Substitutions in a minibinder against a Streptomyces DUF1036 protein

A phenylalanine on a strand of the target, a DUF1036 domain-containing protein from Streptomyces, marks this binding site. Tryptophan, valine and proline side chains add to the nonpolar surface, alongside polar and charged residues. All structures and binding effects described here come from computer modelling, not from measurement.

Target sequence: MISIWNNHTQTIGAVIEWFNPNCKGDPWEKAGWYVIEPGTTKQVWRGNHNFNRFWYGFVFAVDGRKWTGNFPETVPPQAFQWCRTISSSTSESVGMFEKDAAGSGSNWVWAFGEVIPIP

Starting 90-residue binder: MRRSVRARLRRIGENVRELELVYRDADDGSVLHTVTVVIDEDDDDPYADVIIKKGDDSEERRIPKFEAYIMFNMFGLDDDDDEYEVVYDD

Predicted structure:
């Protein structure tokens, strides 16, 4: 399973993206918006996540802080679960980060919060 | 520590919307900090304002209007609605 841990002081919203062979033409699916309150952990994927090595996400906090990456993806501002090729007139592009499930085990936690430099 | 967050969405002008989040100590009700997001839907500015208050300290940020719209939608509120409240441990 995958869970998101909010290690930030404000509410965060999240979208996730994964491989789905049932999505014809482009076998990826995206879903949002998961709302995670400060200091809490929310399950965003039930079952075995190791069918898919690479997962993608975009996370933002209500204070304007973001966790992004270099993989462009279109998402709507409303709740959704779409095959990747679906869009809407209200959709915009966000930069998704990539996460590698290798070595994640059965309980994978994605942590978001203040970055503390570690040597 | 038990905490709460309450969200309220308001139409504060014909084209101006406000989302307010109030974070409290759930045991004594004291306000820990607030976040207020304000959007003017009638102007060409691609940004909304975020105001973060903690005690006497205040910080302003600008975010893309798109992200403000996500925030306005993700709590499941209609205009002038304050029914979102979550109590949590941490």
């Amino acid at each position: 399973m995958i869970s998101i841990w909010n290690n930030h002081t404000q509410t965060i919203g999240a979208v996730i993206e994964w491989f789905n062979p049932n999505c014809k033409g482009d076998p990826w699916e995206k879903a949002g918006w998961y709302v995670i309150e400060p200091g809490t952990t929310k399950q965003v994927w039930r079952g075995n996540h190791n069918f898919n090595r690479f997962w993608y996400g975009f996370v933002f906090a209500v204070d304007g802080r973001k966790w992004t990456g270099n993989f462009p993806e279109t998402v709507p501002p409303q709740a959704f679960q779409w095959c990747r090729t679906i869009s809407s007139s209200t959709s915009e592009s966000v930069g998704m980060f990539e996460k590698d499930a290798a070595g994640s085990g059965s309980n994978w936690v994605w942590a978001f919060g203040e970055v503390i430099p570690i040597p | 520590m038990r905490r709460s967050v309450r969200a309220r969405l308001r139409r504060i002008g014909e084209n101006v919307r406000e989302l307010e989040l109030v974070y409290r100590d759930a045991d004594d009700g004291s306000v820990l900090h607030t976040v207020t997001v304000v959007i003017d839907e009638d102007d060409d500015d691609p940004y909304a304002d975020v105001i973060i208050k903690k005690g006497d300290d205040s910080e302003e940020r600008r975010i893309p209007k798109f992200e403000a719209y996500i925030m306005f939608n993700m709590f499941g509120l209609d205009d002038d609605d304050d029914e979102y409240e979550v109590v949590y441990d941490d």

The binder lays its helix across target Phe60, while its strands meet target Thr11, Glu37 and Asp63. Residues belong to the binder unless labelled as the target's. Each mutant is built on and compared with the parent, the best design so far.

1. Glutamine in place of Tyr88, with isoleucine in place of Asp89, is computed to be unfavorable. On strand 6, glutamine still meets target Glu37 and Thr40 but misses target Pro38, plausibly a better partner for a ring. Ile89 makes no lasting contact.

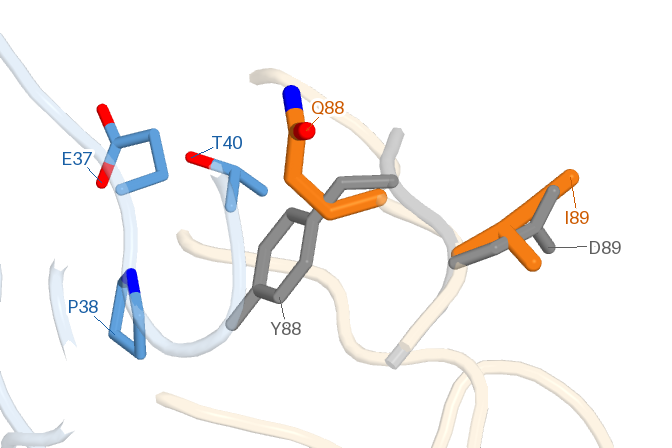
Glutamine in place of Tyr88 and isoleucine in place of Asp89, with old side chains gray, new ones orange, and target Glu37, Pro38 and Thr40 blue. In every panel, a dashed line is a polar contact in that particular model; the text follows the consensus of the predictions, so the two can differ.

2. Glycine in place of Met1 and valine in place of Ile70 give a predicted gain. Position 1 stays off the interface, and Val70 keeps the helix against target Trp33, Phe60 and Pro77. Nearby, Phe66, Glu67 and Phe75 pick up target Trp33, Phe60 and Val62 respectively, so the smaller side chain may let the helix settle. This mutant becomes the parent.

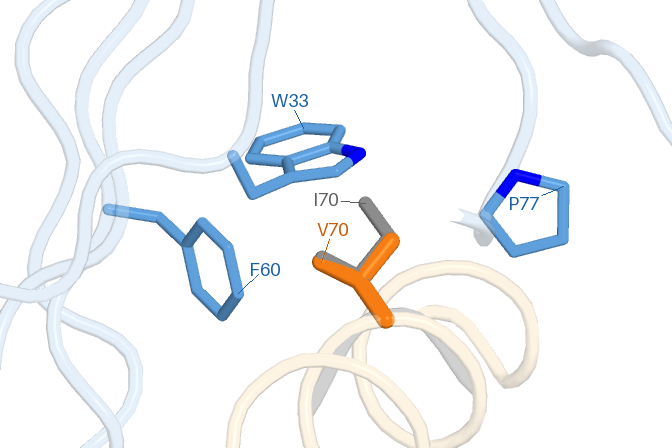
Valine in place of Ile70, with target Trp33, Phe60 and Pro77.

3. Methionine in place of Val35, asparagine in place of Ile63, glutamine in place of Glu67 and phenylalanine in place of Met74 bring a large predicted loss. Phe74 touches more of the target, but Gln67 gives up the salt bridge to target Lys66 and Val50 leaves target Asp63. Added bulk may disturb the surrounding fit.

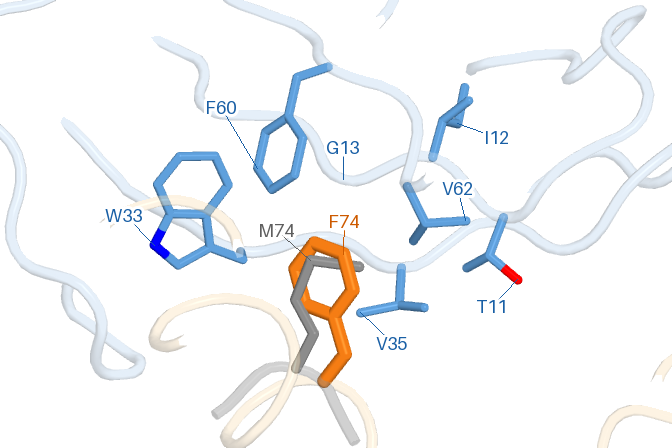
Phenylalanine in place of Met74, with target Gly13, Trp33, Val35 and Phe60.

4. With phenylalanine in place of Leu21 and methionine in place of Phe66, the predicted effect is negative. Position 21 keeps target Val62, whereas Met66 on the helix loses target Trp33, Val75 and Pro76. A flexible chain probably covers this patch less well than a ring.

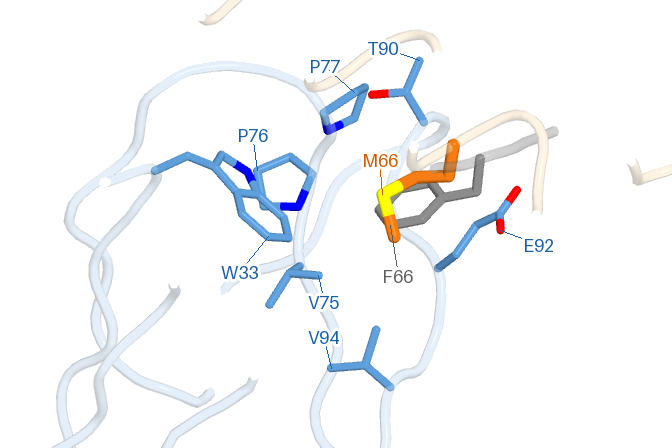
Methionine in place of Phe66, with target Trp33, Val75, Pro76 and Pro77.

5. Threonine in place of both Val37 and Asn73, tyrosine in place of Met74 and leucine in place of Phe75 are computed to be unfavorable. Thr73 lacks the hydrogen bond to the target's Pro77 backbone, and Leu75 loses target Thr11 and Val62. Tyr74 trades packing against target Gly13 and Phe60 for a hydrogen bond to target Lys42, which apparently cannot offset these losses.

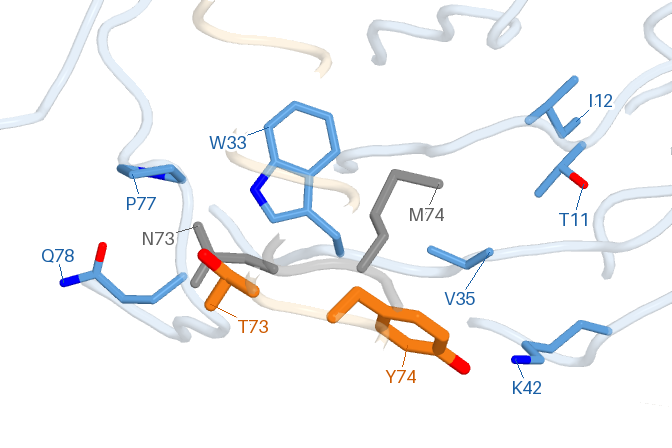
Tyrosine in place of Met74 and threonine in place of Asn73, with target Val35, Lys42, Pro77 and Gln78.

6. Phenylalanine in place of Lys54, tyrosine in place of Phe66, valine in place of Tyr69 and isoleucine in place of Asp90 yield a predicted loss. Tyr66 hydrogen-bonds to the backbone of target Val75 and Pro76 but stops packing against target Trp33 and Val75. That may be a poor exchange, even with Val69 now resting on target Pro77.

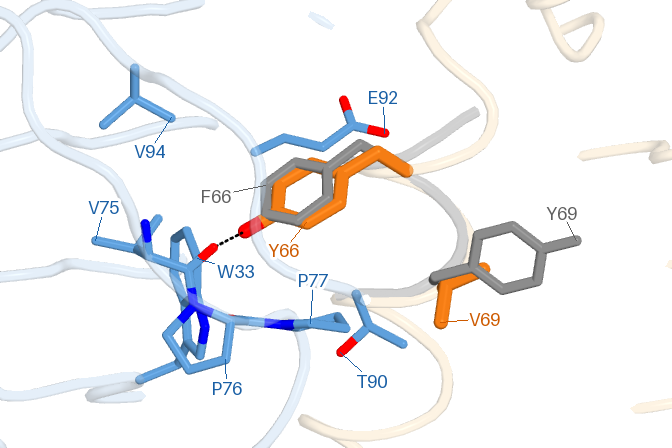
Tyrosine in place of Phe66 and valine in place of Tyr69, with target Trp33, Val75, Pro76 and Pro77.

7. For glutamate in place of Phe75 and leucine in place of Val86, the predicted effect is strongly negative. Leu86 still touches target Glu37. Glu75 abandons target Thr11 and Val62 and puts a negative charge near target Glu37, probably adding repulsion to lost packing.

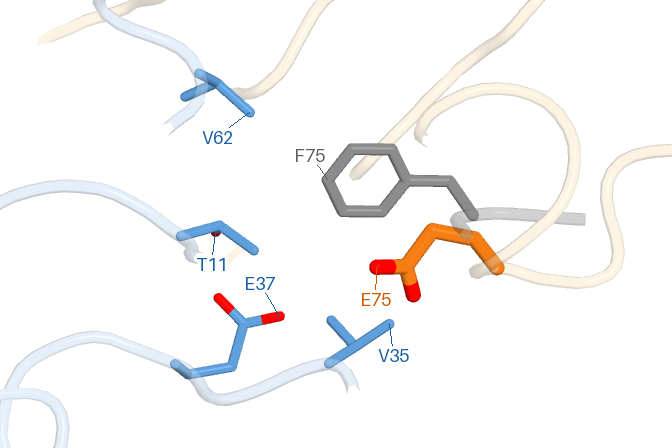
Glutamate in place of Phe75, with target Thr11, Glu37 and Val62.

8. Threonine in place of Glu67 and histidine in place of Tyr88 produce a predicted loss. His88 retains tyrosine's partners and adds a hydrogen bond to the target's Pro38 backbone. The likelier cost is the short Thr67, which neither pairs with nor lies against target Lys66.

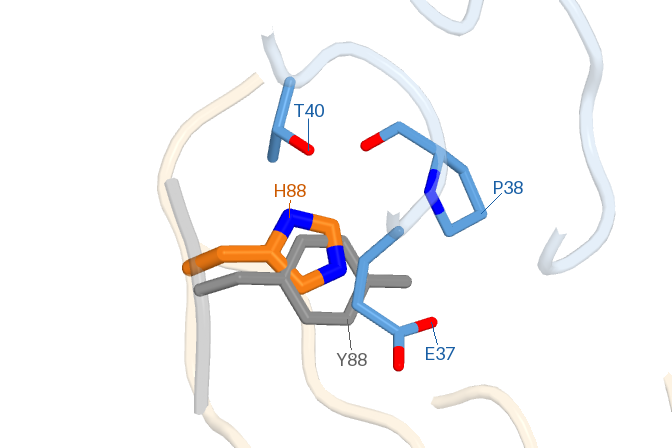
Histidine in place of Tyr88, with target Glu37, Pro38 and Thr40.

9. Histidine in place of Val35, tyrosine in place of Phe66, alanine in place of Glu67 and arginine in place of Asn73 are computed to be highly unfavorable. In the parent, these positions engage target Val62, Trp33, Lys66 and Pro77, among others. The mutant cannot be placed reliably, so its contacts offer no explanation.

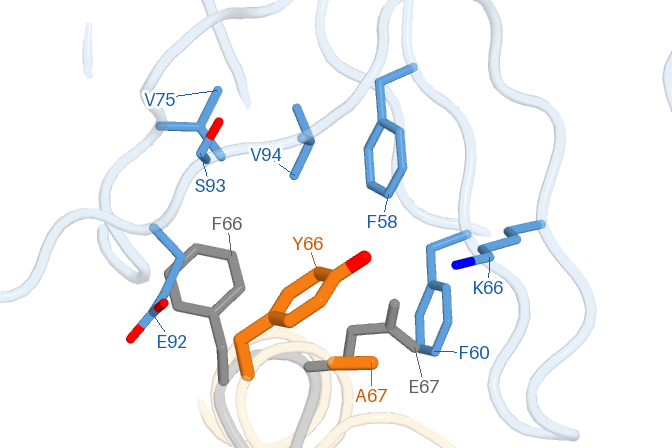
Tyrosine in place of Phe66 and alanine in place of Glu67, with target Phe60, Lys66, Val75 and Glu92.

10. Isoleucine in place of Leu21, tyrosine in place of His33 and arginine in place of both Lys54 and Met74 give a large predicted loss. Arg74 leaves target Gly13 and Phe60, a surface probably ill suited to charge. Ile21 also slips off target Val62, and the polar bonds from position 33 to target Gln10 and from Arg61 to target Asp63 disappear.

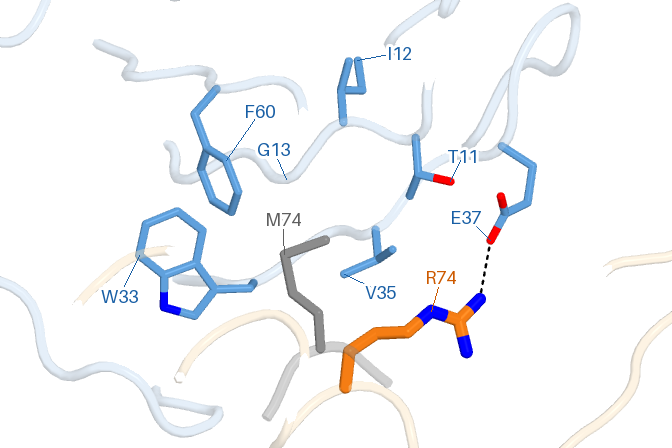
Arginine in place of Met74, with target Gly13, Val35 and Phe60.

11. With histidine in place of Leu32, phenylalanine in place of Val35, arginine in place of Glu67 and lysine in place of Phe75, the predicted effect is strongly negative. No trustworthy arrangement of the complex emerges. Judging from the parent, Arg67 could repel target Lys66, and Lys75 would bring charge to nonpolar target Val62.

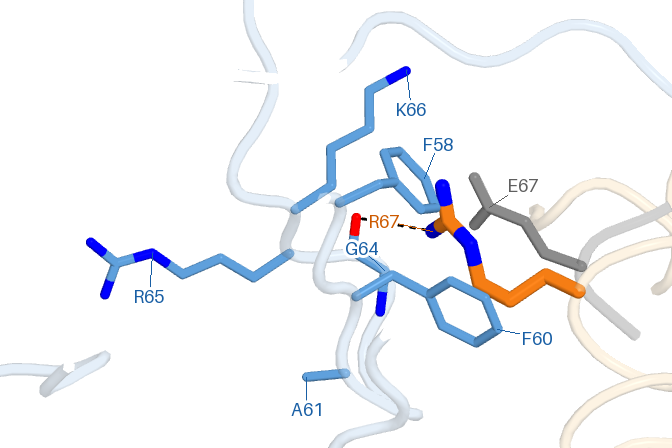
Arginine in place of Glu67, with target Phe58, Phe60 and Lys66.

12. Phenylalanine in place of Lys54 and tyrosine in place of Glu67 are computed to be about neutral, and the parent stays. Position 54 remains out of contact. Tyr67 forfeits the salt bridge but lies against target Phe58, Phe60 and Lys66, suggesting that aromatic packing can stand in for the charge pair.

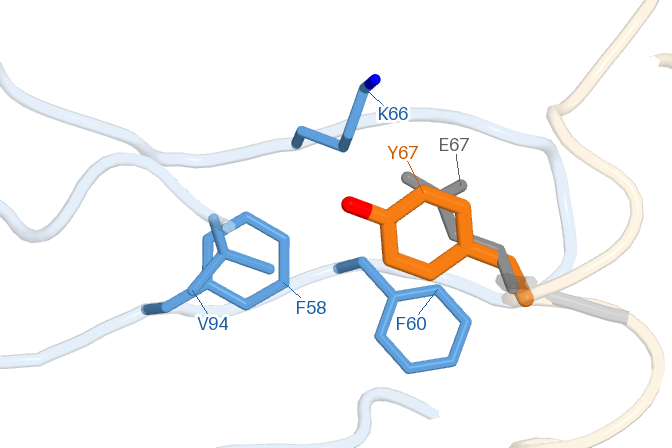
Tyrosine in place of Glu67, with target Phe58, Phe60 and Lys66.

13. Valine in place of Tyr23 and tryptophan in place of Lys54 lead to a predicted loss. On strand 2, valine loses tyrosine's hydrogen bonds to target Thr11 and its packing with target Gln10 and Pro38. Trp54 reaches target Ile118 and Pro119, apparently without making up the difference.

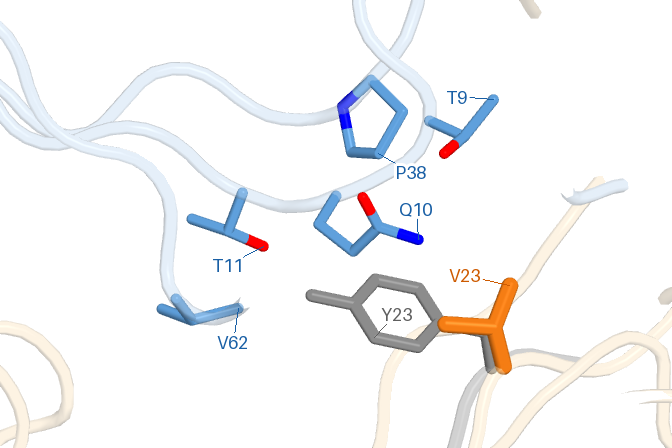
Valine in place of Tyr23, with target Gln10, Thr11 and Pro38.

14. Glutamine in place of Tyr23, with serine in place of Phe66, is computed to be strongly unfavorable. Gln23 swaps tyrosine's contacts for a hydrogen bond to the target's Thr9 backbone, and Ser66 retains only target Glu92. Removing both rings likely loosens separate parts of the interface.

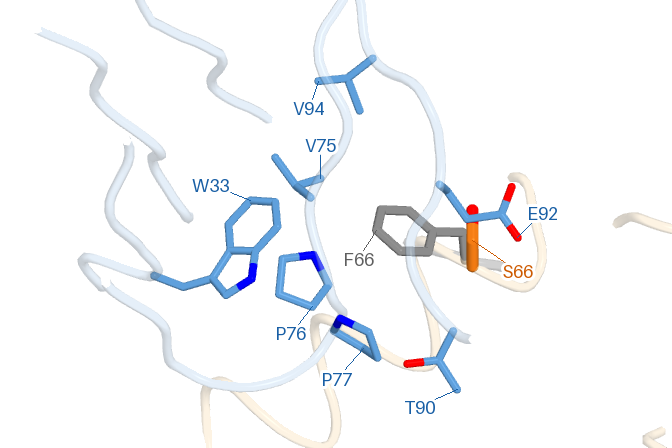
Serine in place of Phe66, with target Trp33, Pro76, Pro77 and Glu92.

15. For isoleucine in place of Leu21, threonine in place of Asp49, glycine in place of Asp79 and asparagine in place of Asp90, the predicted effect is positive. Contacts do not explain it: Ile21 keeps target Val62, Asn90 keeps target Gly39, and the others have no stable partner. Less negative charge may suit a site bearing acidic residues. This mutant becomes the parent.

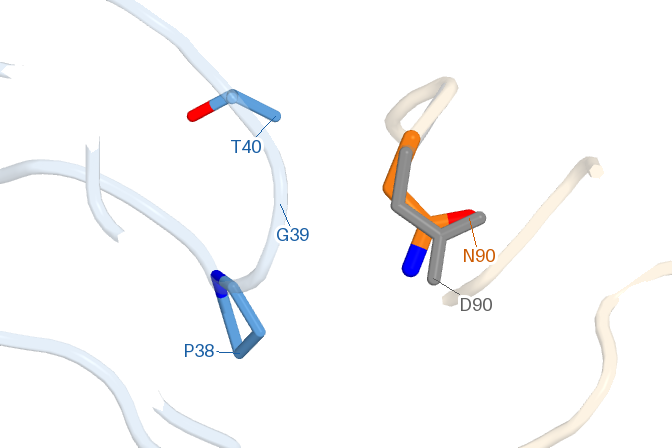
Asparagine in place of Asp90, with target Pro38, Gly39 and Thr40.

16. Isoleucine in place of Met71 and lysine in place of Tyr88 result in a predicted loss. Ile71 preserves contact with target Phe60 and Val62, although Phe66 leaves target Trp33. Lys88 misses target Pro38, again suggesting that a ring fits better there.

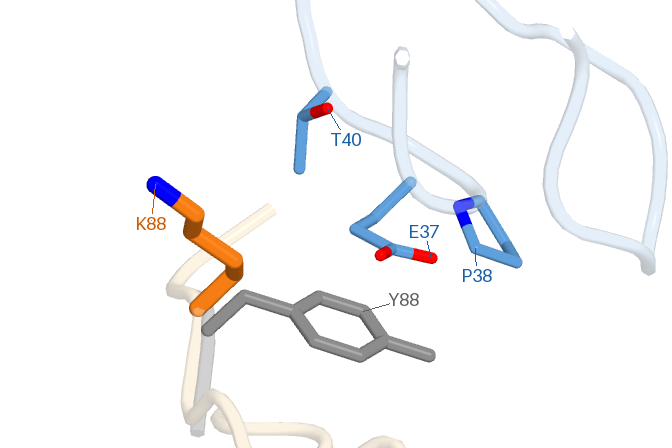
Lysine in place of Tyr88, with target Glu37, Pro38 and Thr40.

17. Phenylalanine in place of His33 and isoleucine in place of Val70 are computed to be unfavorable. On strand 3, Phe33 touches target Thr9 and Gln10 but cannot form histidine's hydrogen bonds to them. Ile70 keeps valine's partners while Phe66 loses target Trp33, as in the starting design. Either substitution could be responsible.

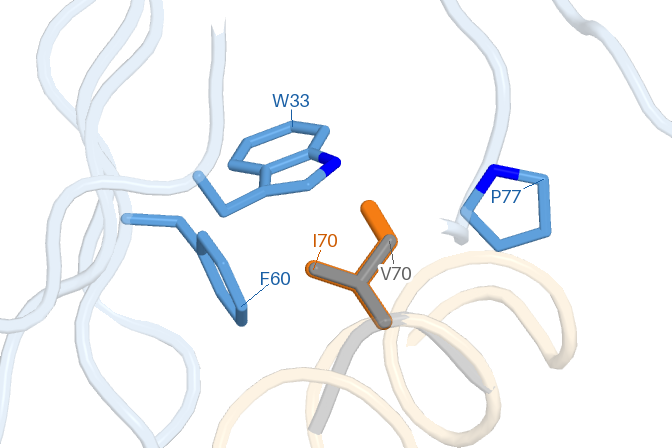
Isoleucine in place of Val70, with target Trp33, Phe60 and Pro77.

18. Threonine in place of Asp28 and serine in place of Leu77 bring a large predicted loss. Neither loop position holds a target contact before or after, yet Val50 and Val86 lose target Asp63 and Glu37 respectively. The cause is unclear, though Leu77 may support the binder's own fold.

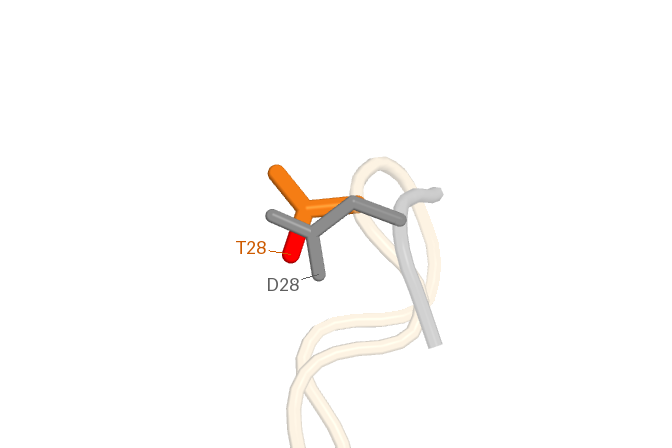
Threonine in place of Asp28, with no target residue near enough to draw.

The best design overall is mutant 15, which also carries the substitutions of mutant 2. It shows a large predicted gain over the start, and its interface is modelled with confidence.

Final sequence: GRRSVRARLRRIGENVRELEIVYRDADDGSVLHTVTVVIDEDDDDPYATVIIKKGDDSEERRIPKFEAYVMFNMFGLDGDDDEYEVVYDN

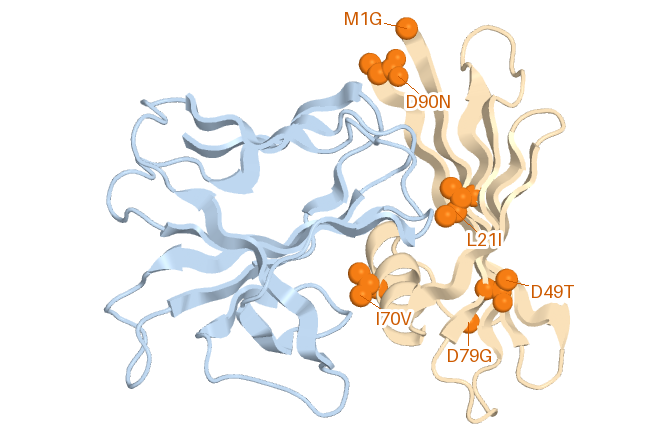
The final complex, with the target pale blue, the binder pale orange and side chains that differ from the start as orange spheres.

Because every mutant combines substitutions, preferences at single positions are inferred. The predictions favor a largely nonpolar helix face over target Trp33, Phe60, Val62 and Pro77, with phenylalanine at 66 and 75, compact valine at 70 and flexible methionine at 71 and 74. Asn73 adds a hydrogen bond to the target backbone, and position 67 does best when it reaches target Lys66, as glutamate or tyrosine. On the strands, they favor hydrogen-bonding rings, Tyr23 and His33, against target Thr9 to Thr11, and Tyr88 against target Pro38. They argue against charge at 74 or 75, short or positive side chains at 67, removing the rings at 23, 66 or 88, and assuming that loops away from the interface are free to change.